Editing a minibinder against a Herpetosiphon NUDIX hydrolase

The binder covers a mostly helical surface of a NUDIX hydrolase from Herpetosiphon, where hydrophobic side chains lie among glutamines and charged residues. It is a 73-residue minibinder that presents a sheet of strands to this surface. Nothing was measured: every structure and outcome here is a model's prediction.

Target sequence: MATLRHTRYQVAIMDHDCLLLIRFASATTTFWLLPGGGREPDESENDCLIREAWEELGVRIVVEGLILHQQDQPDQTYQAFKTYRCRIIEGTPQPGYETINPNDPSAGIVEVGWVDLTAPETWPALIVNNLYTFKLLQQLRQSLGYV

Starting binder: SDDAIVEVYEGNKVTRMTLEELEEELDDIKEWVKEKGQAAYVVIYYPDGSWDIYAFLYNPDTDEVYVEGEHFQ

Structure prediction before any mutation:
């Protein structure tokens, strides 16, 4: 923990049985994931989630509770992941104001979508063909009691 | 039932089976992955509430299917 400690704080917005996801795209890759990011200096976990939801989705949220804490699955950026169930209190989610710049091939959020946690047979092909996203959705289904 | 329950995901097709049936289906799952160039997943739910995910993945460099697995409480 001492050399590099980064937690990704993830926003799980539910509407009935559907979970909100964002699609990230770059020149070389695209995949669906939960909205979220790392804390800024002196930022609480709650404030981080609220800021990320605003930046990435343009919505205001309330944080309802921790539903998944992944400590054994580091990636190249984060050592741990904390996912909170959240609810939108204002706004309609859409890609944040930092959309893909047509003059810059840099990556960004290009799409917002909902997946039905009761019906994995309806999930888009991009989700079922991506182990990262598929695994995340199965972990969330377990945590939220869908399995 | 004390038996594990298996779900096999081939694209949008979800098939439920037993562990014994899974053993009989492994070659067909691997062939589907190779033919489609798409991942297949096997999720196993054990009676004690734990579960596994196995991803069947195609390696285009070797033209072989390989498996990555993970266990959850």
């Amino acid at each position: 923990m001492a050399t590099l400690r980064h937690t990704r704080y993830q926003v799980a917005i539910m509407d009935h049985d559907c979970l909100l996801l964002i699609r990230f795209a770059s020149a070389t890759t695209t995949f669906w994931l939960l909205p979220g990011g790392g804390r800024e200096p002196d930022e609480s976990e709650n404030d981080c989630l609220i800021r990320e939801a605003w930046e990435e989705l343009g919505v205001r949220i309330v944080v309802e509770g921790l539903i998944l804490h992944q400590q054994d699955q580091p990636d190249q950026t984060y050592q741990a992941f904390k996912t909170y169930r959240c609810r939108i209190i204002e706004g309609t989610p859409q890609p944040g104001y930092e959309t893909i710049n047509p003059n810059d091939p840099s990556a960004g959020i290009v799409e917002v979508g909902w997946v039905d946690l009761t019906a994995p047979e309806t999930w888009p092909a991009l989700i079922v063909n991506n182990l990262y996203t598929f695994k995340l959705l199965q972990q969330l289904r377990q945590s939220l009691g869908y399995v | 039932s004390d038996d594990a329950i298996v779900e096999v995901y081939e694209g949008n097709k979800v098939t439920r089976m037993t562990l014994e049936e899974l053993e009989e289906e492994l070659d067909d799952i691997k062939e589907w992955v190779k033919e489609k160039g798409q991942a297949a997943y096997v999720v196993i739910y054990y009676p004690d509430g734990s579960w596994d995910i196995y991803a069947f993945l195609y390696n285009p460099d070797t033209d072989e299917v390989y498996v990555e697995g993970e266990h959850f409480q």

Each variant makes one edit to the binder's working design, the best so far.

Variant 1. Lysine goes in place of Tyr41, a third-strand residue that touches the target's Val128, Leu131 and Phe134 and hydrogen-bonds to the Val128 backbone. Judged against the working design, the edit confers greatly diminished predicted binding. The variant cannot be placed reliably on the target, perhaps because a charge is costly beside this hydrophobic patch.

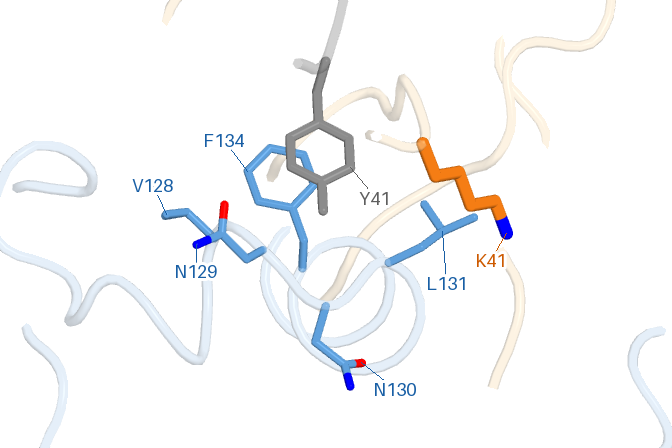
Lysine (orange) in place of Tyr41 (gray), laid onto the earlier design's pose, with target residues Val128, Leu131 and Phe134 in blue. Throughout, dashed lines are the polar contacts of just the one model drawn; the text follows the consensus of the predictions, so the two can differ.

Variant 2. Tyrosine goes in place of Trp51, which lies against the target's Gln138, Gln139 and Gln142 from the fourth strand. The variant is predicted to bind about as well as the working design. The smaller ring loses Gln138 but keeps the other glutamines, which apparently suffices. Trp51 stays.

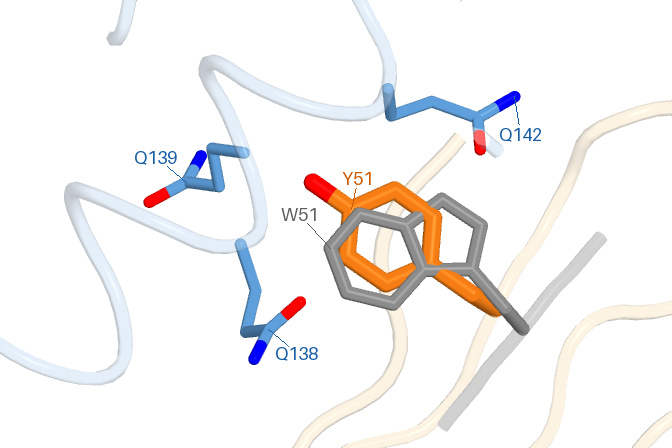
Tyrosine in place of Trp51, with target Gln138, Gln139 and Gln142.

Variant 3. Tryptophan goes in place of Tyr45, a third-strand residue touching the target's Val147. I'd call this a big winner for predicted binding, and it enters the working design. Trp45 keeps Val147 and reaches the target's Gln138 and Gln142, while the binder's Trp51 trades packing against Gln142 for a hydrogen bond. The broader ring probably spans the space between helix and loop more fully.

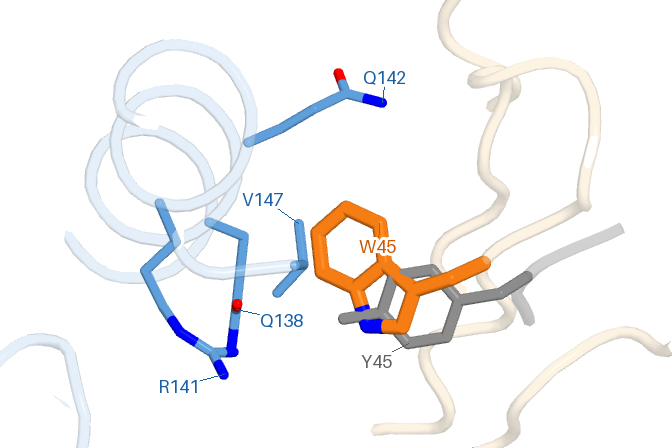
Tryptophan in place of Tyr45, with target Gln138, Gln142 and Val147.

Variant 4. Leucine goes in place of Ile5, which sits in the first strand and makes no lasting contact with the target. The likely effect is that binding gets much weaker. No trustworthy bound arrangement emerges, and contacts do not explain why. Isoleucine's branching near the backbone suits strands, so it may support the binder's fold.

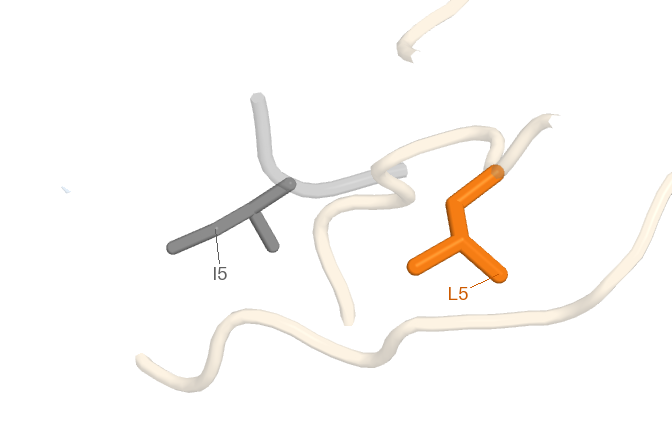
Leucine in place of Ile5, laid onto the earlier design's pose, with no target residue close enough to draw.

Variant 5. Tyrosine goes in place of Gly69, a fifth-strand residue that does not consistently touch the target. Under this edit, the interface is expected to become stronger, and Tyr69 joins the working design. It makes no persistent contact either, though the binder's Ala55 now meets the target's Leu131. The benefit may be indirect, since replacing a flexible glycine can steady a strand.

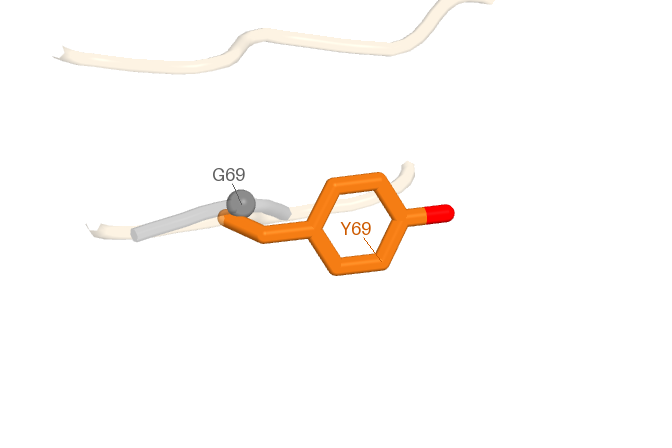
Tyrosine in place of Gly69, with no target residue close enough to draw.

Variant 6. Tyrosine returns in place of Trp45, which rests on the target's Gln138, Gln142 and Val147. The computed verdict is strongly detrimental. Tyr45 keeps Val147 and hydrogen-bonds to Gln138, but no longer packs against the glutamines, and the binder's Trp51 loses its bond to Gln142. The new hydrogen bond seems a poor substitute for tryptophan's broad face.

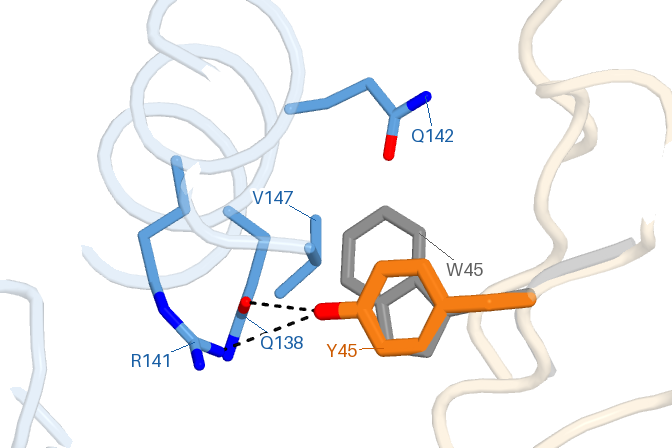
Tyrosine in place of Trp45, with target Gln138, Gln142 and Val147.

Variant 7. Leucine goes in place of Val14, which touches the target's Pro120 and Glu121 from the second strand. Judged against the working design, the edit confers no clear change in predicted binding. Leu14 keeps only Pro120, and the binder's Tyr9 loses a hydrogen bond to the target's Arg141. Either aliphatic side chain seems adequate, and Val14 stays.

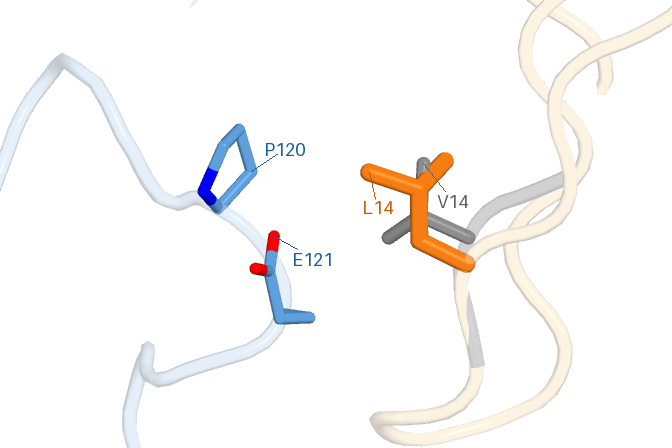
Leucine in place of Val14, with target Pro120 and Glu121.

Variant 8. Aspartate goes in place of Glu70, a fifth-strand residue that hydrogen-bonds to the target's Gln73 and forms a salt bridge with its Lys135. The variant is modelled as about as good a binder as the working design. The shorter acid keeps the bridge but loses Gln73, suggesting that bond adds little. Glu70 stays.

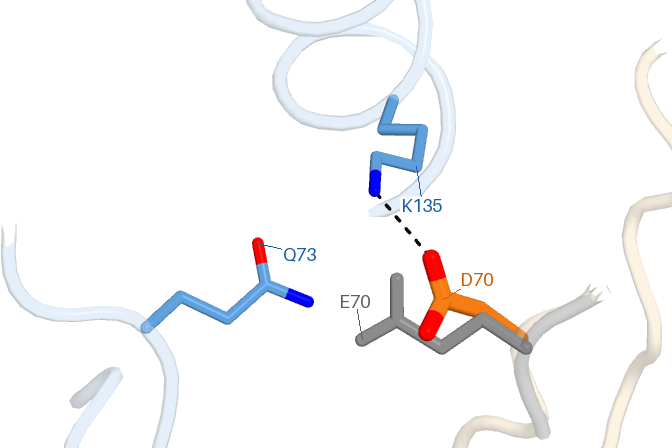
Aspartate in place of Glu70, with target Gln73 and Lys135.

Variant 9. Isoleucine goes in place of Ala39, a loop residue with no regular target contact. I'd call this a winner for predicted binding, and it is carried forward. Ile39 reaches the target's Asn129, plausibly extending the covered surface. The binder's Arg16 also no longer sits near the target's like-charged Arg141, which may help, although its Val14 and Ile53 lose touch with the target's Pro120 and Lys135, respectively.

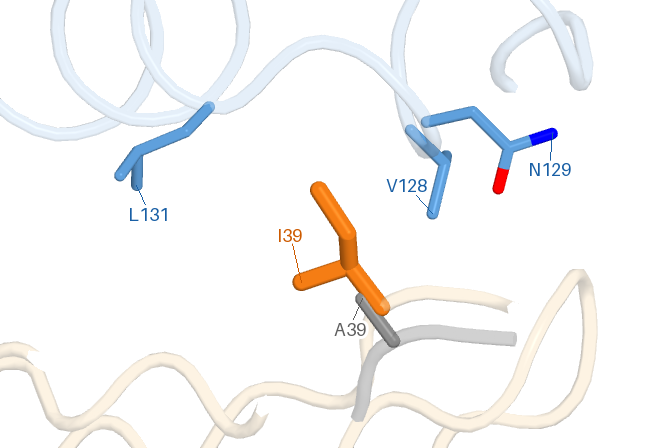
Isoleucine in place of Ala39, with target Val128, Asn129 and Leu131.

Variant 10. Threonine goes in place of Gly49, whose fourth-strand backbone hydrogen-bonds to the target's Gln142. The likely effect is that binding gets neither stronger nor weaker. The backbone bond, which needs no particular side chain, survives. The binder's Trp51 loses its bond to Gln142, so that bond alone probably does not explain the value of Trp45. Gly49 stays.

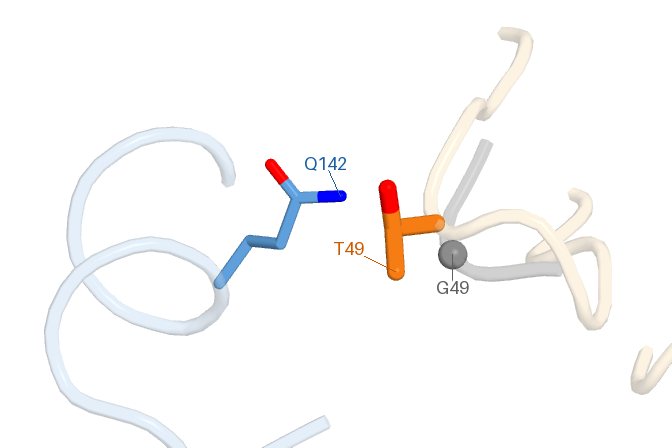
Threonine in place of Gly49, with target Gln142.

Variant 11. Valine goes in place of Tyr41, which contacts the target's Val128, Leu131 and Phe134 and bonds to the Val128 backbone. Under this edit, the interface is expected to stay about as strong. Val41 keeps only Phe134, but the binder's Ile39 picks up Leu131, perhaps compensating. Lysine's earlier cost may therefore reflect its charge more than the missing ring, though it was tried without Ile39. Tyr41 stays.

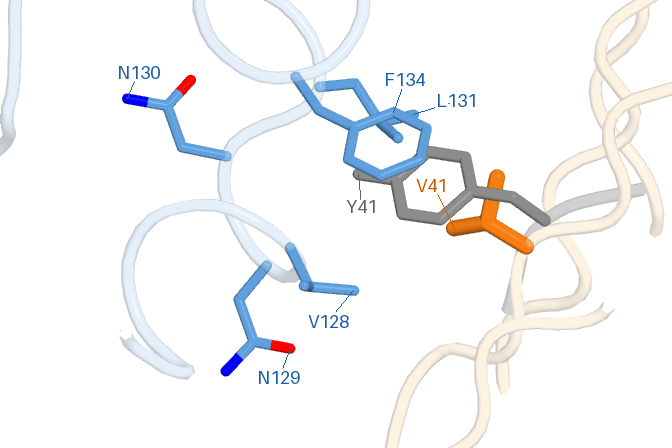
Valine in place of Tyr41, with target Val128, Leu131 and Phe134.

Variant 12. Asparagine goes in place of Glu70, the partner of the target's Gln73 and Lys135. The computed verdict is inconsequential. Asn70 loses Gln73 and replaces the salt bridge with a hydrogen bond to Lys135, so a neutral polar group appears sufficient. The edit is not kept.

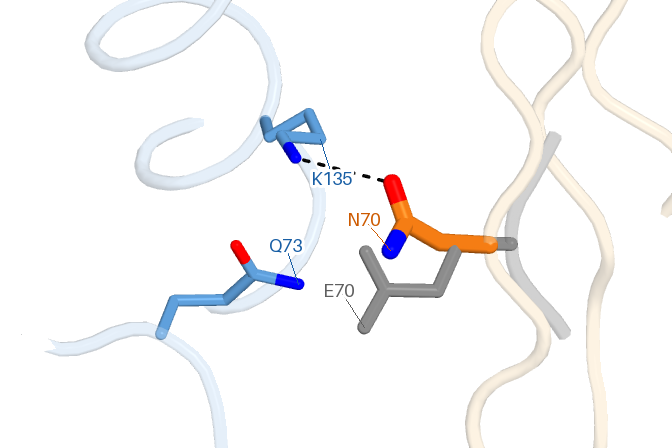
Asparagine in place of Glu70, with target Gln73 and Lys135.

Variant 13. Aspartate goes in place of Glu70 again, now with Ile39 present and the glutamate still engaging the target's Gln73 and Lys135. Judged against the working design, it confers essentially unchanged predicted binding. The salt bridge persists without the Gln73 bond, again suggesting that length matters little here. Glu70 stays.

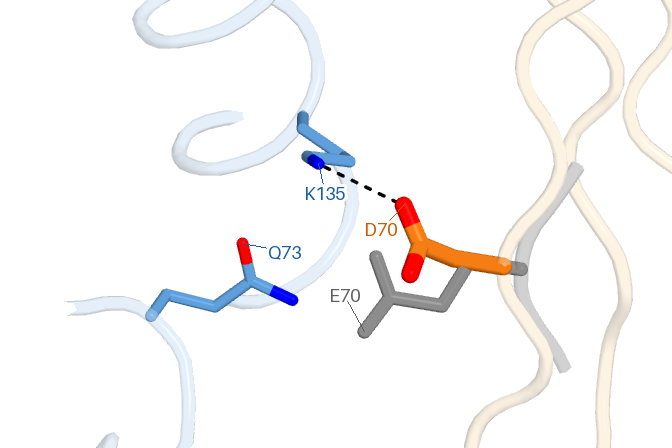
Aspartate in place of Glu70, with target Gln73 and Lys135.

Variant 14. Valine goes in place of Trp45, which now lies against the target's Gln138 and Val147. The variant is predicted to be a worse binder than the working design. Val45 seems too short to keep hold of the target, and the binder's Trp51 swaps its hydrogen bond to Gln142 for packing. Tyrosine cost more on an earlier working design, so size alone may not explain this position.

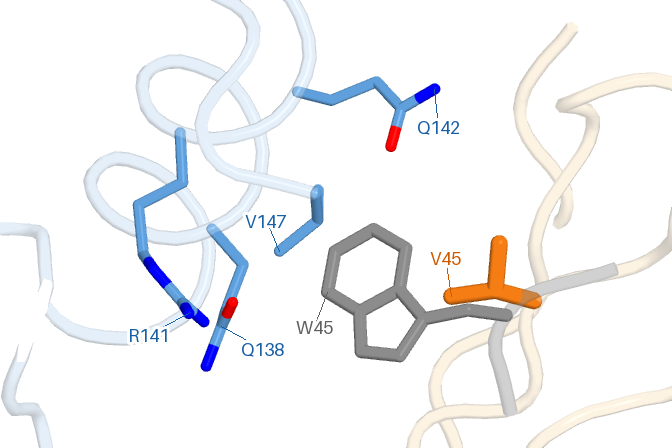
Valine in place of Trp45, with target Gln138, Gln142 and Val147.

Variant 15. Leucine goes in place of Ile53, a fourth-strand residue touching the target's Phe134. I'd call this neutral for predicted binding. Leu53 keeps Phe134 and adds the target's Lys135, so similar hydrophobic bulk seems to serve in either shape. Ile53 stays.

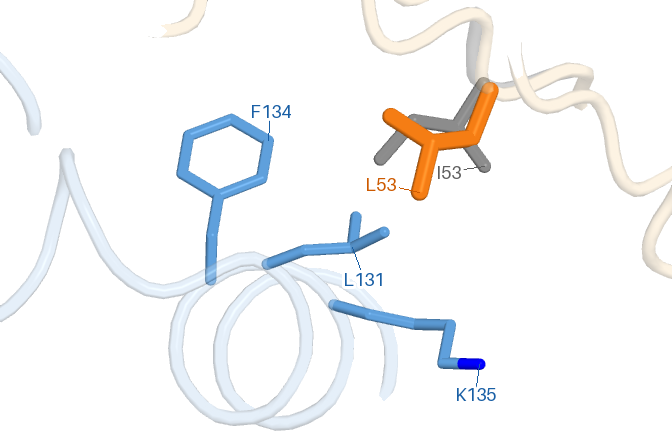
Leucine in place of Ile53, with target Phe134 and Lys135.

Variant 16. Leucine goes in place of Phe72, which leans on the target's Lys135 and Gln139 from the fifth strand. The likely effect is that binding stays much the same. Leu72 keeps Gln139, while the binder's Ile53 and Glu70 settle against Lys135, possibly making up for the ring. Phe72 stays.

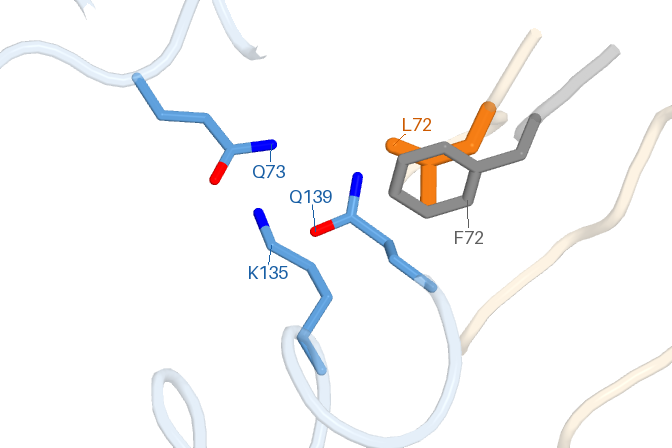
Leucine in place of Phe72, with target Lys135 and Gln139.

Variant 17. Histidine goes in place of Glu7, which forms a salt bridge from the first strand to the target's Arg141. Under this edit, the interface is expected to become neither stronger nor weaker. His7 has no lasting target contact, so the bridge seems dispensable, perhaps because water competes for both charges. Glu7 stays.

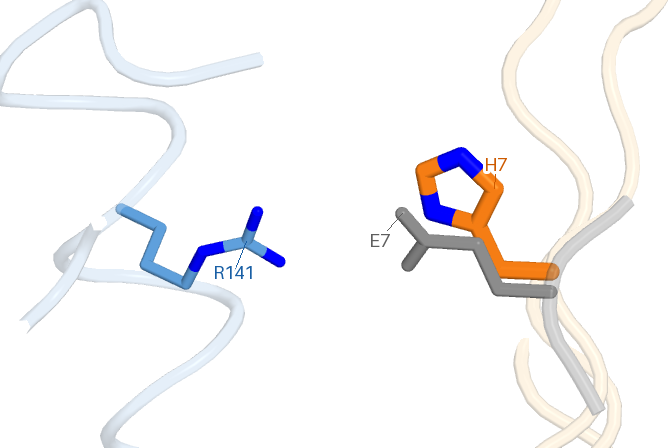
Histidine in place of Glu7, with target Arg141.

The best design overall is variant 9, which carries Ile39, Trp45 and Tyr69. It is predicted to bind far better than the starting binder, with a confidently modelled interface.

Final binder: SDDAIVEVYEGNKVTRMTLEELEEELDDIKEWVKEKGQIAYVVIWYPDGSWDIYAFLYNPDTDEVYVEYEHFQ

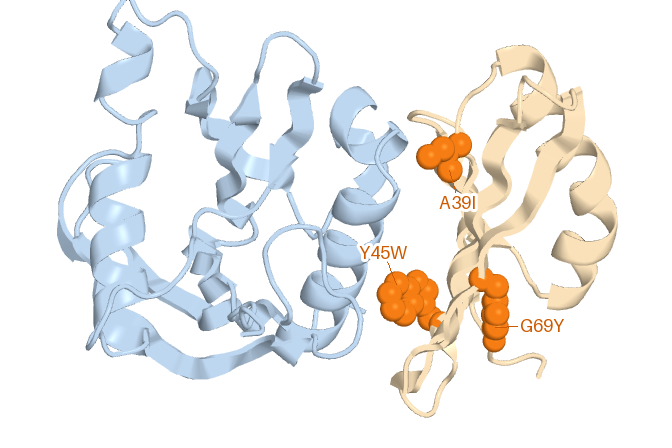
The final complex, with the target pale blue, the binder pale orange and side chains that differ from the start as orange spheres.

For this target, the predictions favor tryptophan at binder position 45, spanning the target's Gln138 and Val147, over either tyrosine or valine. They also favor isoleucine over alanine at 39, beside the target's Asn129, and tyrosine over glycine at 69, probably for an indirect reason.

The binder's Tyr9, Tyr41, Val43, Ile53 and Ala55 cover the hydrophobic patch around the target's Leu131 and Phe134, though only 41 and 53 were varied. Position 41 accepts tyrosine or, with Ile39 present, valine. Positions 14, 53 and 72 tolerate leucine, 51 accepts either aromatic tried, and 70 takes an acid or a neutral amide, while the salt bridges appear individually expendable. The predictions argue against lysine at 41, giving up Trp45, and leucine at 5, even though that position lies away from the interface.